# A nanobody against the helix and loops of heart fatty acid-binding protein

The site on heart fatty acid-binding protein from Parachela mixes oily and charged surface. A helix presents phenylalanine, leucine and alanines among lysines, and the neighboring loops add both hydrophobic and acidic groups. A binder has to cover the nonpolar patches without stranding polar groups away from water.

Target sequence: MADITGKYSLESSENFDEYMQSIGVGFLKRKAASALSTAVVDITKTGPDAYVLKTTTTLKTTELPFVLNKEVPETTIDGREVKALFTLDGNILKQKQTGADGFESTIDREFTPTGLIATLYHKNVTAVRKYKKV

Starting nanobody sequence: QVQLQESGGGVVGPGGSLRLACAFSGRNISSDIAAWFRQTPGEERDFVAAIAPGGARPSYGDFVEGRFTITRDNAKNTVNLQMNFLKPEDTADYYCAAVNFLDPDTDEEYWGQGTQVTVSS

The two are predicted to dock like this:
């Protein structure tokens, strides 16, 4: 099992405005998020298959405790109530979000010795966010 | 009732300066992200500047090129945009805007009515 723990700082972002628009984030929030865009992801282990995903941005800090292969409730940054399922496939932590009215989005995080690459999917929109391990 | 009212627009020659102000009523700006946008007829609103509730790390659109400064004055419940070295390309309606920083579940965005800035030789 790859060691996914660590602290990762955002270095680049591609197509994230379009991803946010696709999931329904309002215009001002999207532009503010892009303009004030620092992000740090901190993953800590709390048990054999249990972790906390902490995301800190200029705007807010969120914490999501999860257990691999077990659905957990999640409130997304845009306020949507979903069920999150985290699975670990080699060095890729996959997060599948499902919600009301057929909402579905996925976030794949590929971990390397030097960082992580998050790929976000919603409908036909894909975004990529690259982080450096700090 | 929340209202945002811009003032300070006008006509100025190239290289000149203007200071825009945005006064908030019905809402305390201290917990909001505040921003300025601009718009020319037939185009989408273009990002000018944003400032977080704590006042640190304001951000600017690329076309600003260090010429504008956004500030907030929580005691006066205002947000200001100092615009220096104005160019004809800066001619637009300027809008202030705010969004609730402490309630990420809401898409409530508050917009002013706009103030016209005209830069002409």
């Amino acid at each position: 099992m790859a060691d996914i723990t660590g602290k990762y700082s955002l270095e680049s972002s591609e197509n994230f405005d379009e991803y946010m628009q696709s999931i329904g984030v309002g215009f001002l929030k999207r532009k503010a998020a892009s303009a004030l865009s620092t992000a740090v992801v901190d993953i800590t282990k709390t048990g054999p298959d249990a972790y906390v995903l902490k995301t800190t941005t200029t705007l807010k800090t969120t914490e999501l405790p999860f257990v691999l292969n077990k659905e957990v409730p999640e409130t997304t940054i845009d306020g949507r109530e979903v069920k999150a399922l985290f699975t670990l496939d080699g060095n890729i932590l996959k997060q599948k979000q499902t919600g009301a009215d057929g909402f579905e989005s996925t976030i794949d995080r590929e971990f390397t010795p030097t960082g992580l690459i998050a790929t976000l999917y919603h409908k036909n929109v894909t975004a990529v966010r690259k982080y450096k391990k700090v | 009732q929340v209202q945002l009212q811009e003032s300070g627009g006008g006509v100025v020659g190239p290289g000149g300066s203007l200071r825009l102000a945005c006064a908030f009523s019905g809402r305390n700006i201290s917990s909001d992200i505040a921003a300025w946008f601009r718009q020319t007829p037939g185009e989408e609103r273009d990002f000018v500047a944003a400032i977080a509730p704590g006042g640190a790390r304001p951000s600017y659109g690329d076309f600003v090129e260090g010429r504008f400064t956004i500030t907030r004055d929580n005691a006066k419940n205002t947000v200001n945009l100092q615009m220096n070295f104005l160019k004809p390309e800066d001619t637009a309606d300027y809008y202030c805007a705010a969004v609730n920083f402490l309630d990420p579940d809401t898409d409530e965005e508050y917009w002013g009515q706009g103030t016209q800035v005209t830069v002409s030789s």

All structures and outcomes here are computed, with each mutation's effect inferred from how a structure prediction model rates the interface. Numbering is sequential along each chain, with no antibody scheme, and mutations are always in the binder.

At the start, which is the first running best, binder framework residues F37, F47 and W111 together cover target F27, L28, K31 and A35. CDR1 and CDR3 reach target L59.

## The rim and the helix face

The first design combines D103N and P104E in CDR3, where D103 grazes target K29 and P104 grazes target D78 and G79. The likely effect is that binding gets neither stronger nor weaker. N103 has no steady contact, while E104 rests on target G79, near the like charge of target E81. Any gain in packing may be offset by repulsion.

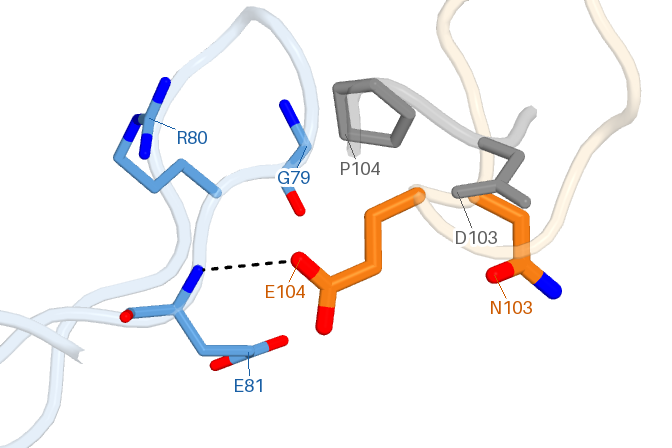
P104E and D103N near target G79, R80 and E81, with the old binder laid onto the new pose; old side chains are gray, new ones orange and target residues blue. In every panel, a dashed line is a polar contact in that particular model; the discussion ignores those that don't recur across predictions.

R57T shortens a CDR2 arginine that brushes target L36, T38 and T58. Relative to the running best, it makes an equivalent binder in the model. The threonine still brushes target L36 and T58, suggesting that the positive charge contributes little.

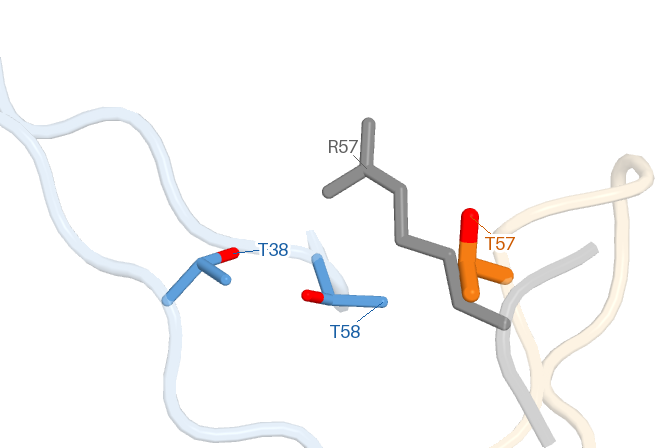
R57T beside target T38 and T58.

The next design pairs I33W with E109V. Binder I33 packs against target A32 and L59, while binder E109 lies against target L28 and hydrogen bonds to the backbone of target F27 and L28. With both included, the binder is expected to underperform the running best by a wide margin. The model cannot place it with confidence. Tryptophan may be too bulky, and valine cannot make the glutamate's hydrogen bonds, so either could be responsible.

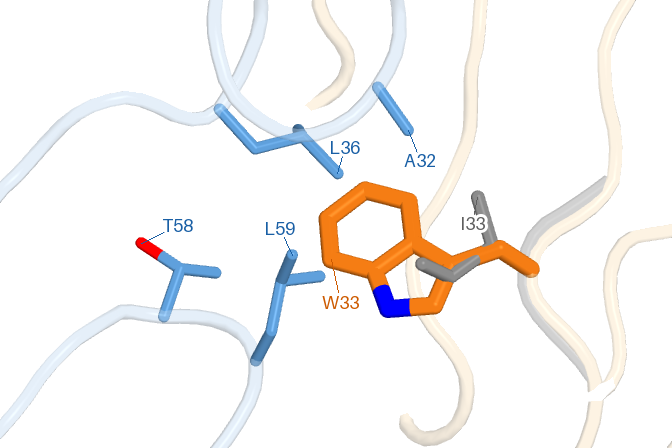
I33W laid onto the earlier design's pose, with target A32, L36, T58 and L59.

I33V trims that same contact with target A32 and L59, and L102N replaces a CDR3 leucine with no steady partner. Once they are introduced, the nanobody becomes a tighter binder in the prediction, and both are carried forward. V33 touches the target only lightly, but N102 hydrogen bonds to target K60. Binder F101 gains target A32, while binder T106 loses its backbone bond to target K29. The new polar partner for the lysine is a plausible cause, though neither mutation is tested alone.

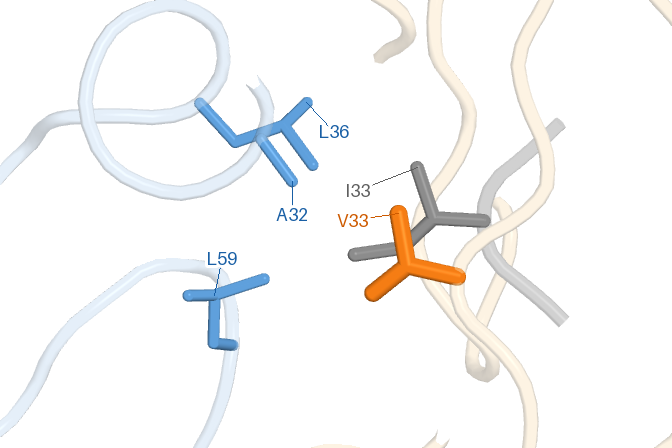
I33V with target A32, L36 and L59.

## CDR2 and the center of the interface

A52F and N100W put aromatic rings where A52 skims target L36 and T58 and N100 skims target K29. Per the model, binding moves sharply downward. F52 presses on target K31, A32, A35 and L36, W100 finds no steady partner, and the pose shifts, taking binder F37 off target K31 and binder F47 off target A35. The added bulk probably displaces the framework from its seat.

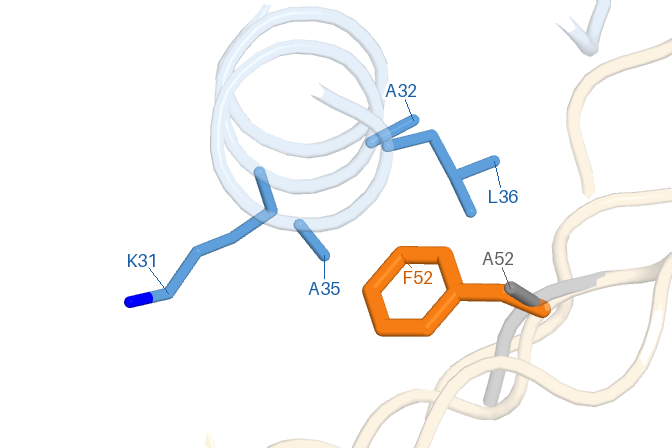
A52F with target K31, A32, A35 and L36, the old binder laid onto the new pose.

P58A removes a CDR2 proline in light contact with target L36. The likely effect is no real change in binding, and the proline stays. Alanine makes the same light contact, and binder R57 settles against target T58, apparently to little benefit.

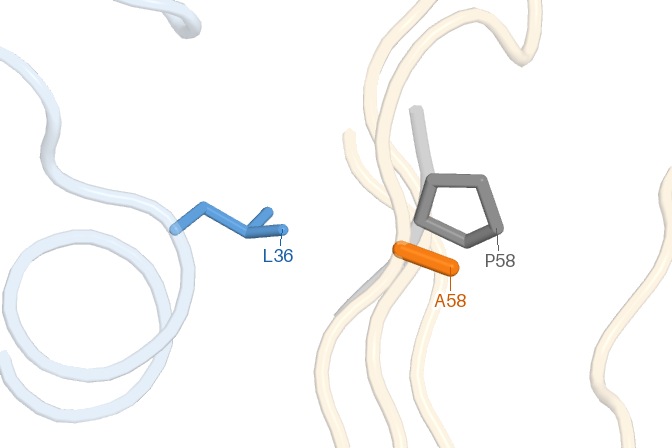
P58A beside target L36.

Another design combines A52V, A98S and F101L. Binder A52 skims target L36 and T58, A98 skims target L28, and F101 packs against target K29, A32 and L59. Together they make a much poorer predicted binder. V52 reaches target L59 and S98 stays marginal. L101 keeps target K29 and L59 and adds a backbone bond to target K60, but loses target A32. Losing the ring or crowding position 52 may matter, though the contacts do not explain so large a drop.

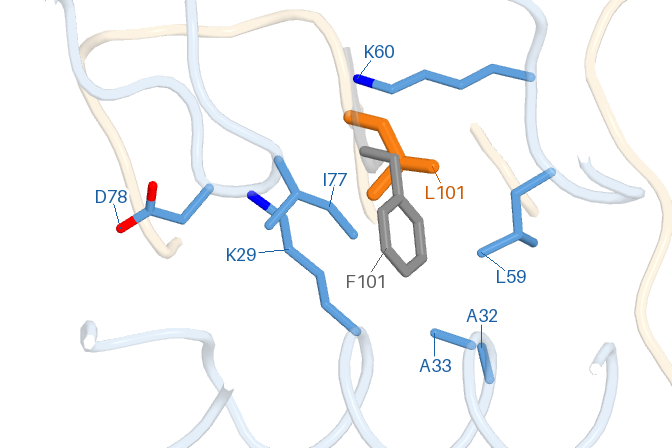
F101L with target K29, A32, A33, L59, K60, I77 and D78.

S59N and A97E change two small residues: binder S59 rests on target A35 and hydrogen bonds to its backbone, and binder A97 sits against target L28. With these included, the binder is predicted to underperform the running best. N59 moves to target L36 and T58 without that bond. E97 puts a carboxylate against target L28, and binder E109 loses its bond to that residue's backbone. Lost hydrogen bonds and a charge against leucine could outweigh the backbone bonds CDR3 gains elsewhere.

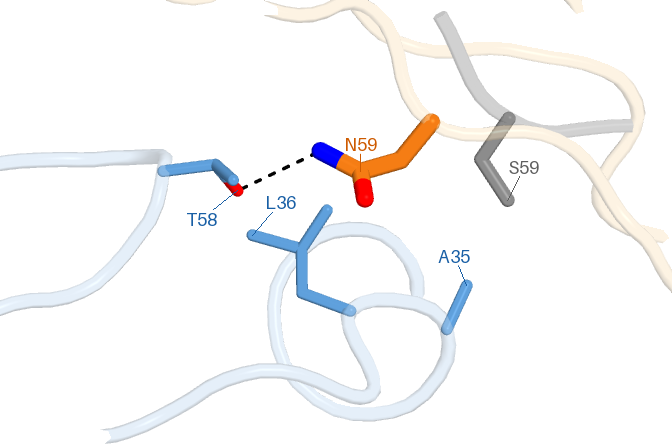
S59N with target A35, L36 and T58.

## CDR3 and the flanking loops

R57T returns alongside V99A and T106P. Binder R57 brushes target L36, V99 packs against target L28 and K29, and T106 grazes target K29. Once all three are introduced, the nanobody becomes a tighter binder in the model and the new running best. The new side chains make only light contacts: T57 with target T58, A99 with target L28 and K29, and P106 with target G24 and G26. However, the backbones of binder N100 and D103 now hydrogen bond to target K29, although binder S59 loses its bond to target A35. Since R57T alone was neutral earlier, a reshaped CDR3 is the likelier explanation.

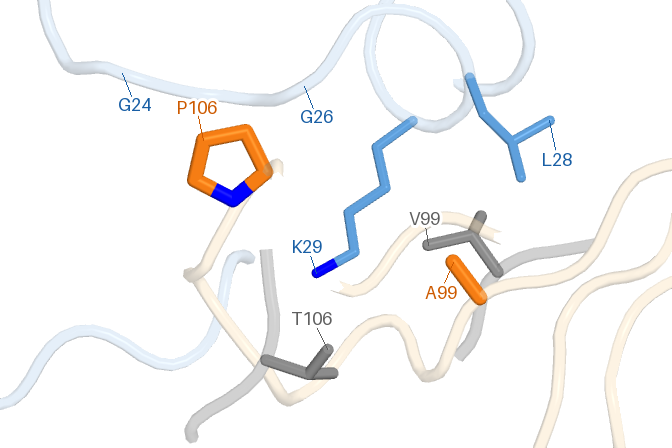
V99A and T106P with target G24, G26, L28 and K29.

P104H replaces a proline that now rests on target G79. Per the model, binding moves neither up nor down, and the mutation is dropped. Histidine only grazes the glycine, so this contact seems dispensable.

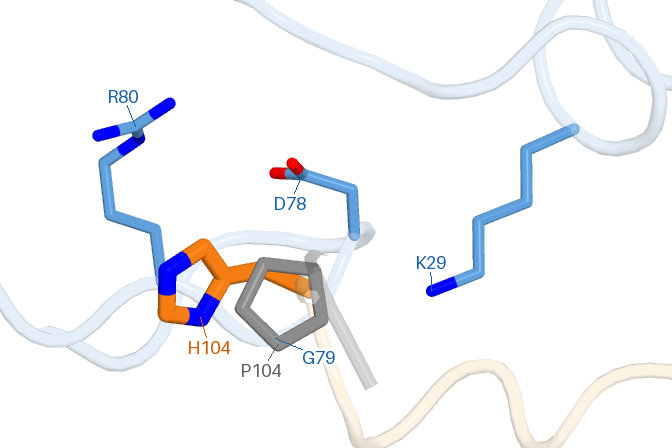
P104H with target K29, D78, G79 and R80.

P58A is tried again, on a background where the proline has no steady target contact. The likely effect is that binding gets stronger, and the mutation is kept. A58 merely brushes target L36, but binder S59 recovers its bond to target A35, binder V33 gains target A32, and binder P53 takes over target L59 from binder A52. Removing proline may let CDR2 settle, a benefit that appears to depend on the preceding mutations.

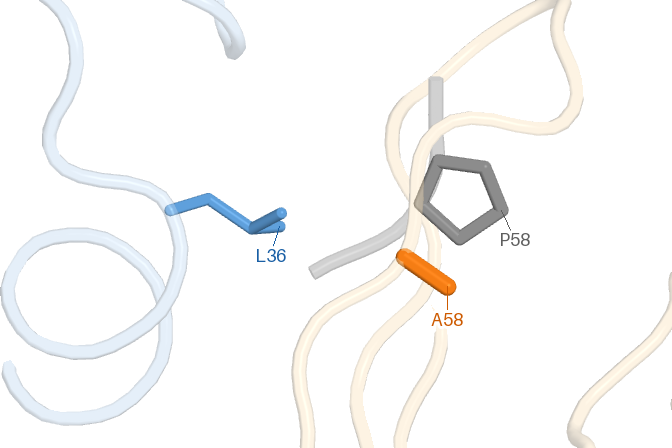
P58A next to target L36.

## The start of the helix and the L59 loop of the target

N100D and E109D come next. The backbone of binder N100 bonds to target K29, while E109 lies against target G26 and L28 and hydrogen bonds to the backbone of target F27, L28 and K29. The pair makes a poorer predicted binder than the running best. D100 only grazes target K29, and D109 keeps just its packing on target L28. Glutamate probably caps the exposed amides at the start of the helix, which aspartate seems too short to reach.

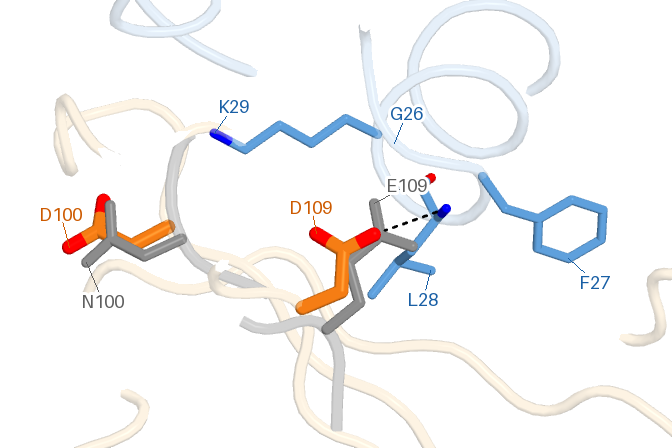
E109D and N100D with target G26, F27, L28 and K29.

N100Y and E109L change the same two hydrogen-bonding residues. With them included, the binder is expected to fall far behind the running best. Y100 grazes target K29, L109 packs against target L28, and the pose shifts. Leucine cannot cap a helix, although the bulky tyrosine may share the blame.

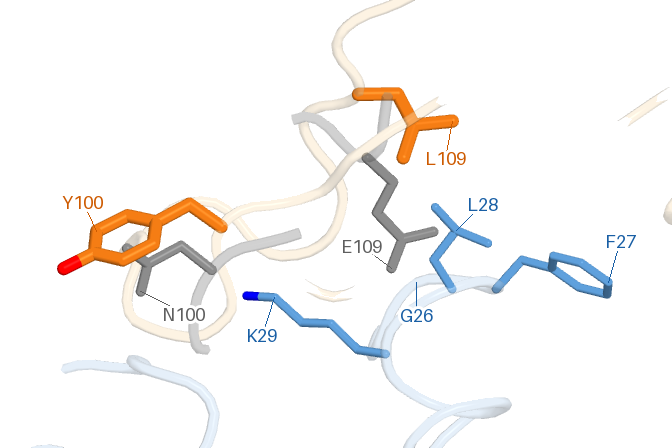
E109L and N100Y with target G26, F27, L28 and K29.

P53L, at the CDR2 proline resting on target L59, is combined with N100D, at the residue whose backbone bonds to target K29. Once they are introduced, the nanobody becomes a weaker binder in the prediction. D100 keeps the backbone bond, but L53 has no steady contact, which points tentatively to the loss of proline.

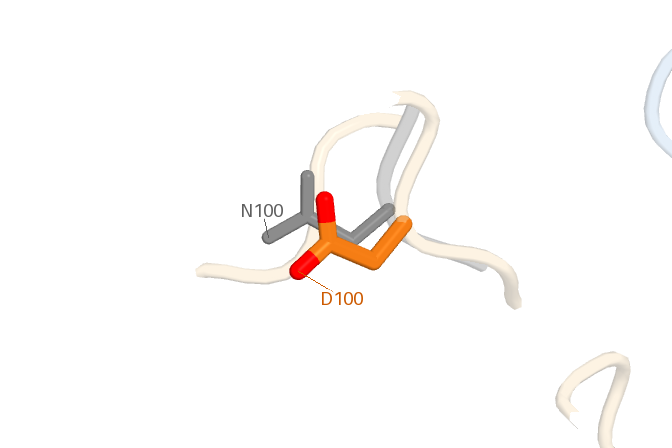
N100D, with no target residue close enough to be drawn.

N100D and E109D reappear with D107S. Binder N100 and E109 hydrogen bond to the start of the target helix as before, and D107 has no steady partner. Per the model, binding moves downward. D100 keeps its bond and S107 stays clear of the target, while D109 again loses the capping bonds and binder P53 leaves target L59. This fits a need for glutamate's reach, though N100D is never tested alone.

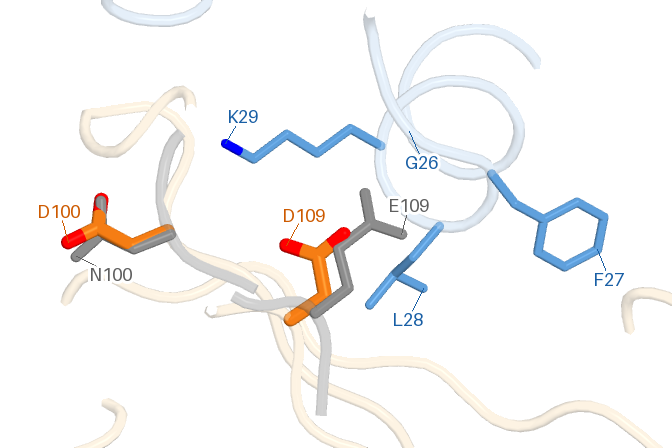
E109D and N100D near target G26, F27, L28 and K29.

P53L alone again replaces the proline resting on target L59. The likely effect is that binding gets weaker. Leucine finds no steady partner, binder V33 loses target A32, and binder S59 loses its packing on target A35 and L36. This mutation is enough for a predicted loss, perhaps because proline both supplies a contact and shapes CDR2.

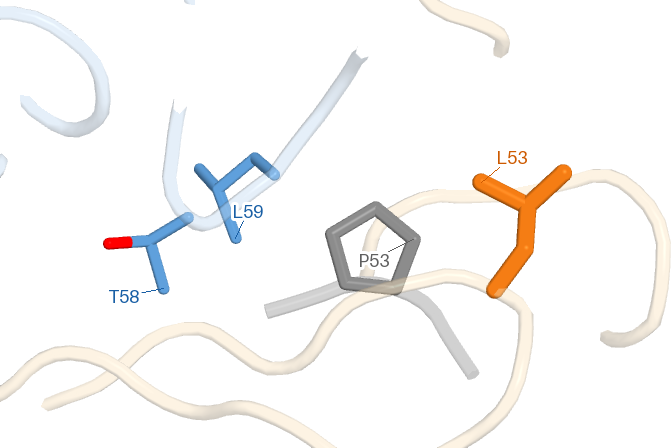
P53L with target T58 and L59.

## What this target wants

The best design overall carries I33V, R57T, P58A, V99A, L102N and T106P. Its interface is modelled with confidence, and it is predicted to bind far better than the start.

Final sequence: QVQLQESGGGVVGPGGSLRLACAFSGRNISSDVAAWFRQTPGEERDFVAAIAPGGATASYGDFVEGRFTITRDNAKNTVNLQMNFLKPEDTADYYCAAANFNDPDPDEEYWGQGTQVTVSS

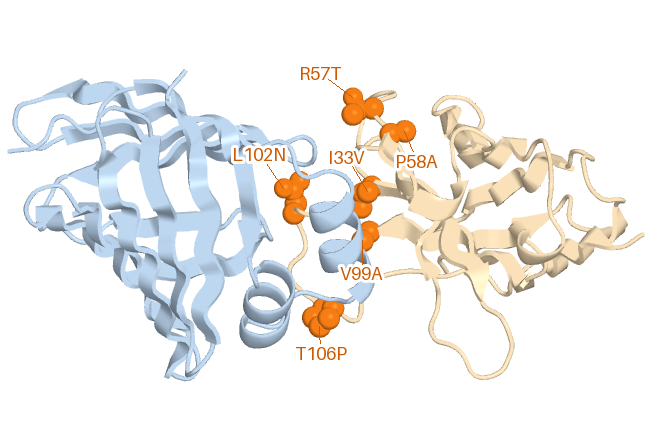
The whole final complex, with the target pale blue, the binder pale orange and side chains that differ from the start as orange spheres.

The predictions favor a close fit around the target helix. Binder F37, F47 and W111, never mutated here, provide aromatic cover for target F27, L28, K31 and A35. Compact residues at binder positions 33, 97 and 99 sit against the helix, and binder V33, P53 and F101 gather around target L59.

The favored polar contacts are glutamate at binder 109 capping the helix, serine at binder 59 bonding to the backbone of target A35, asparagine at binder 102 meeting target K60, and CDR3 backbone groups holding target K29. Binder positions 57 and 104 tolerate the substitutions tried, and alanine at 58 helps only in the later background.

The predictions argue against leucine at binder 53. Less certainly, since these mutations come in combinations, they disfavor replacing binder E109, S59 or F101, adding bulk at binder 33, 52 or 100, and placing a charge against target L28.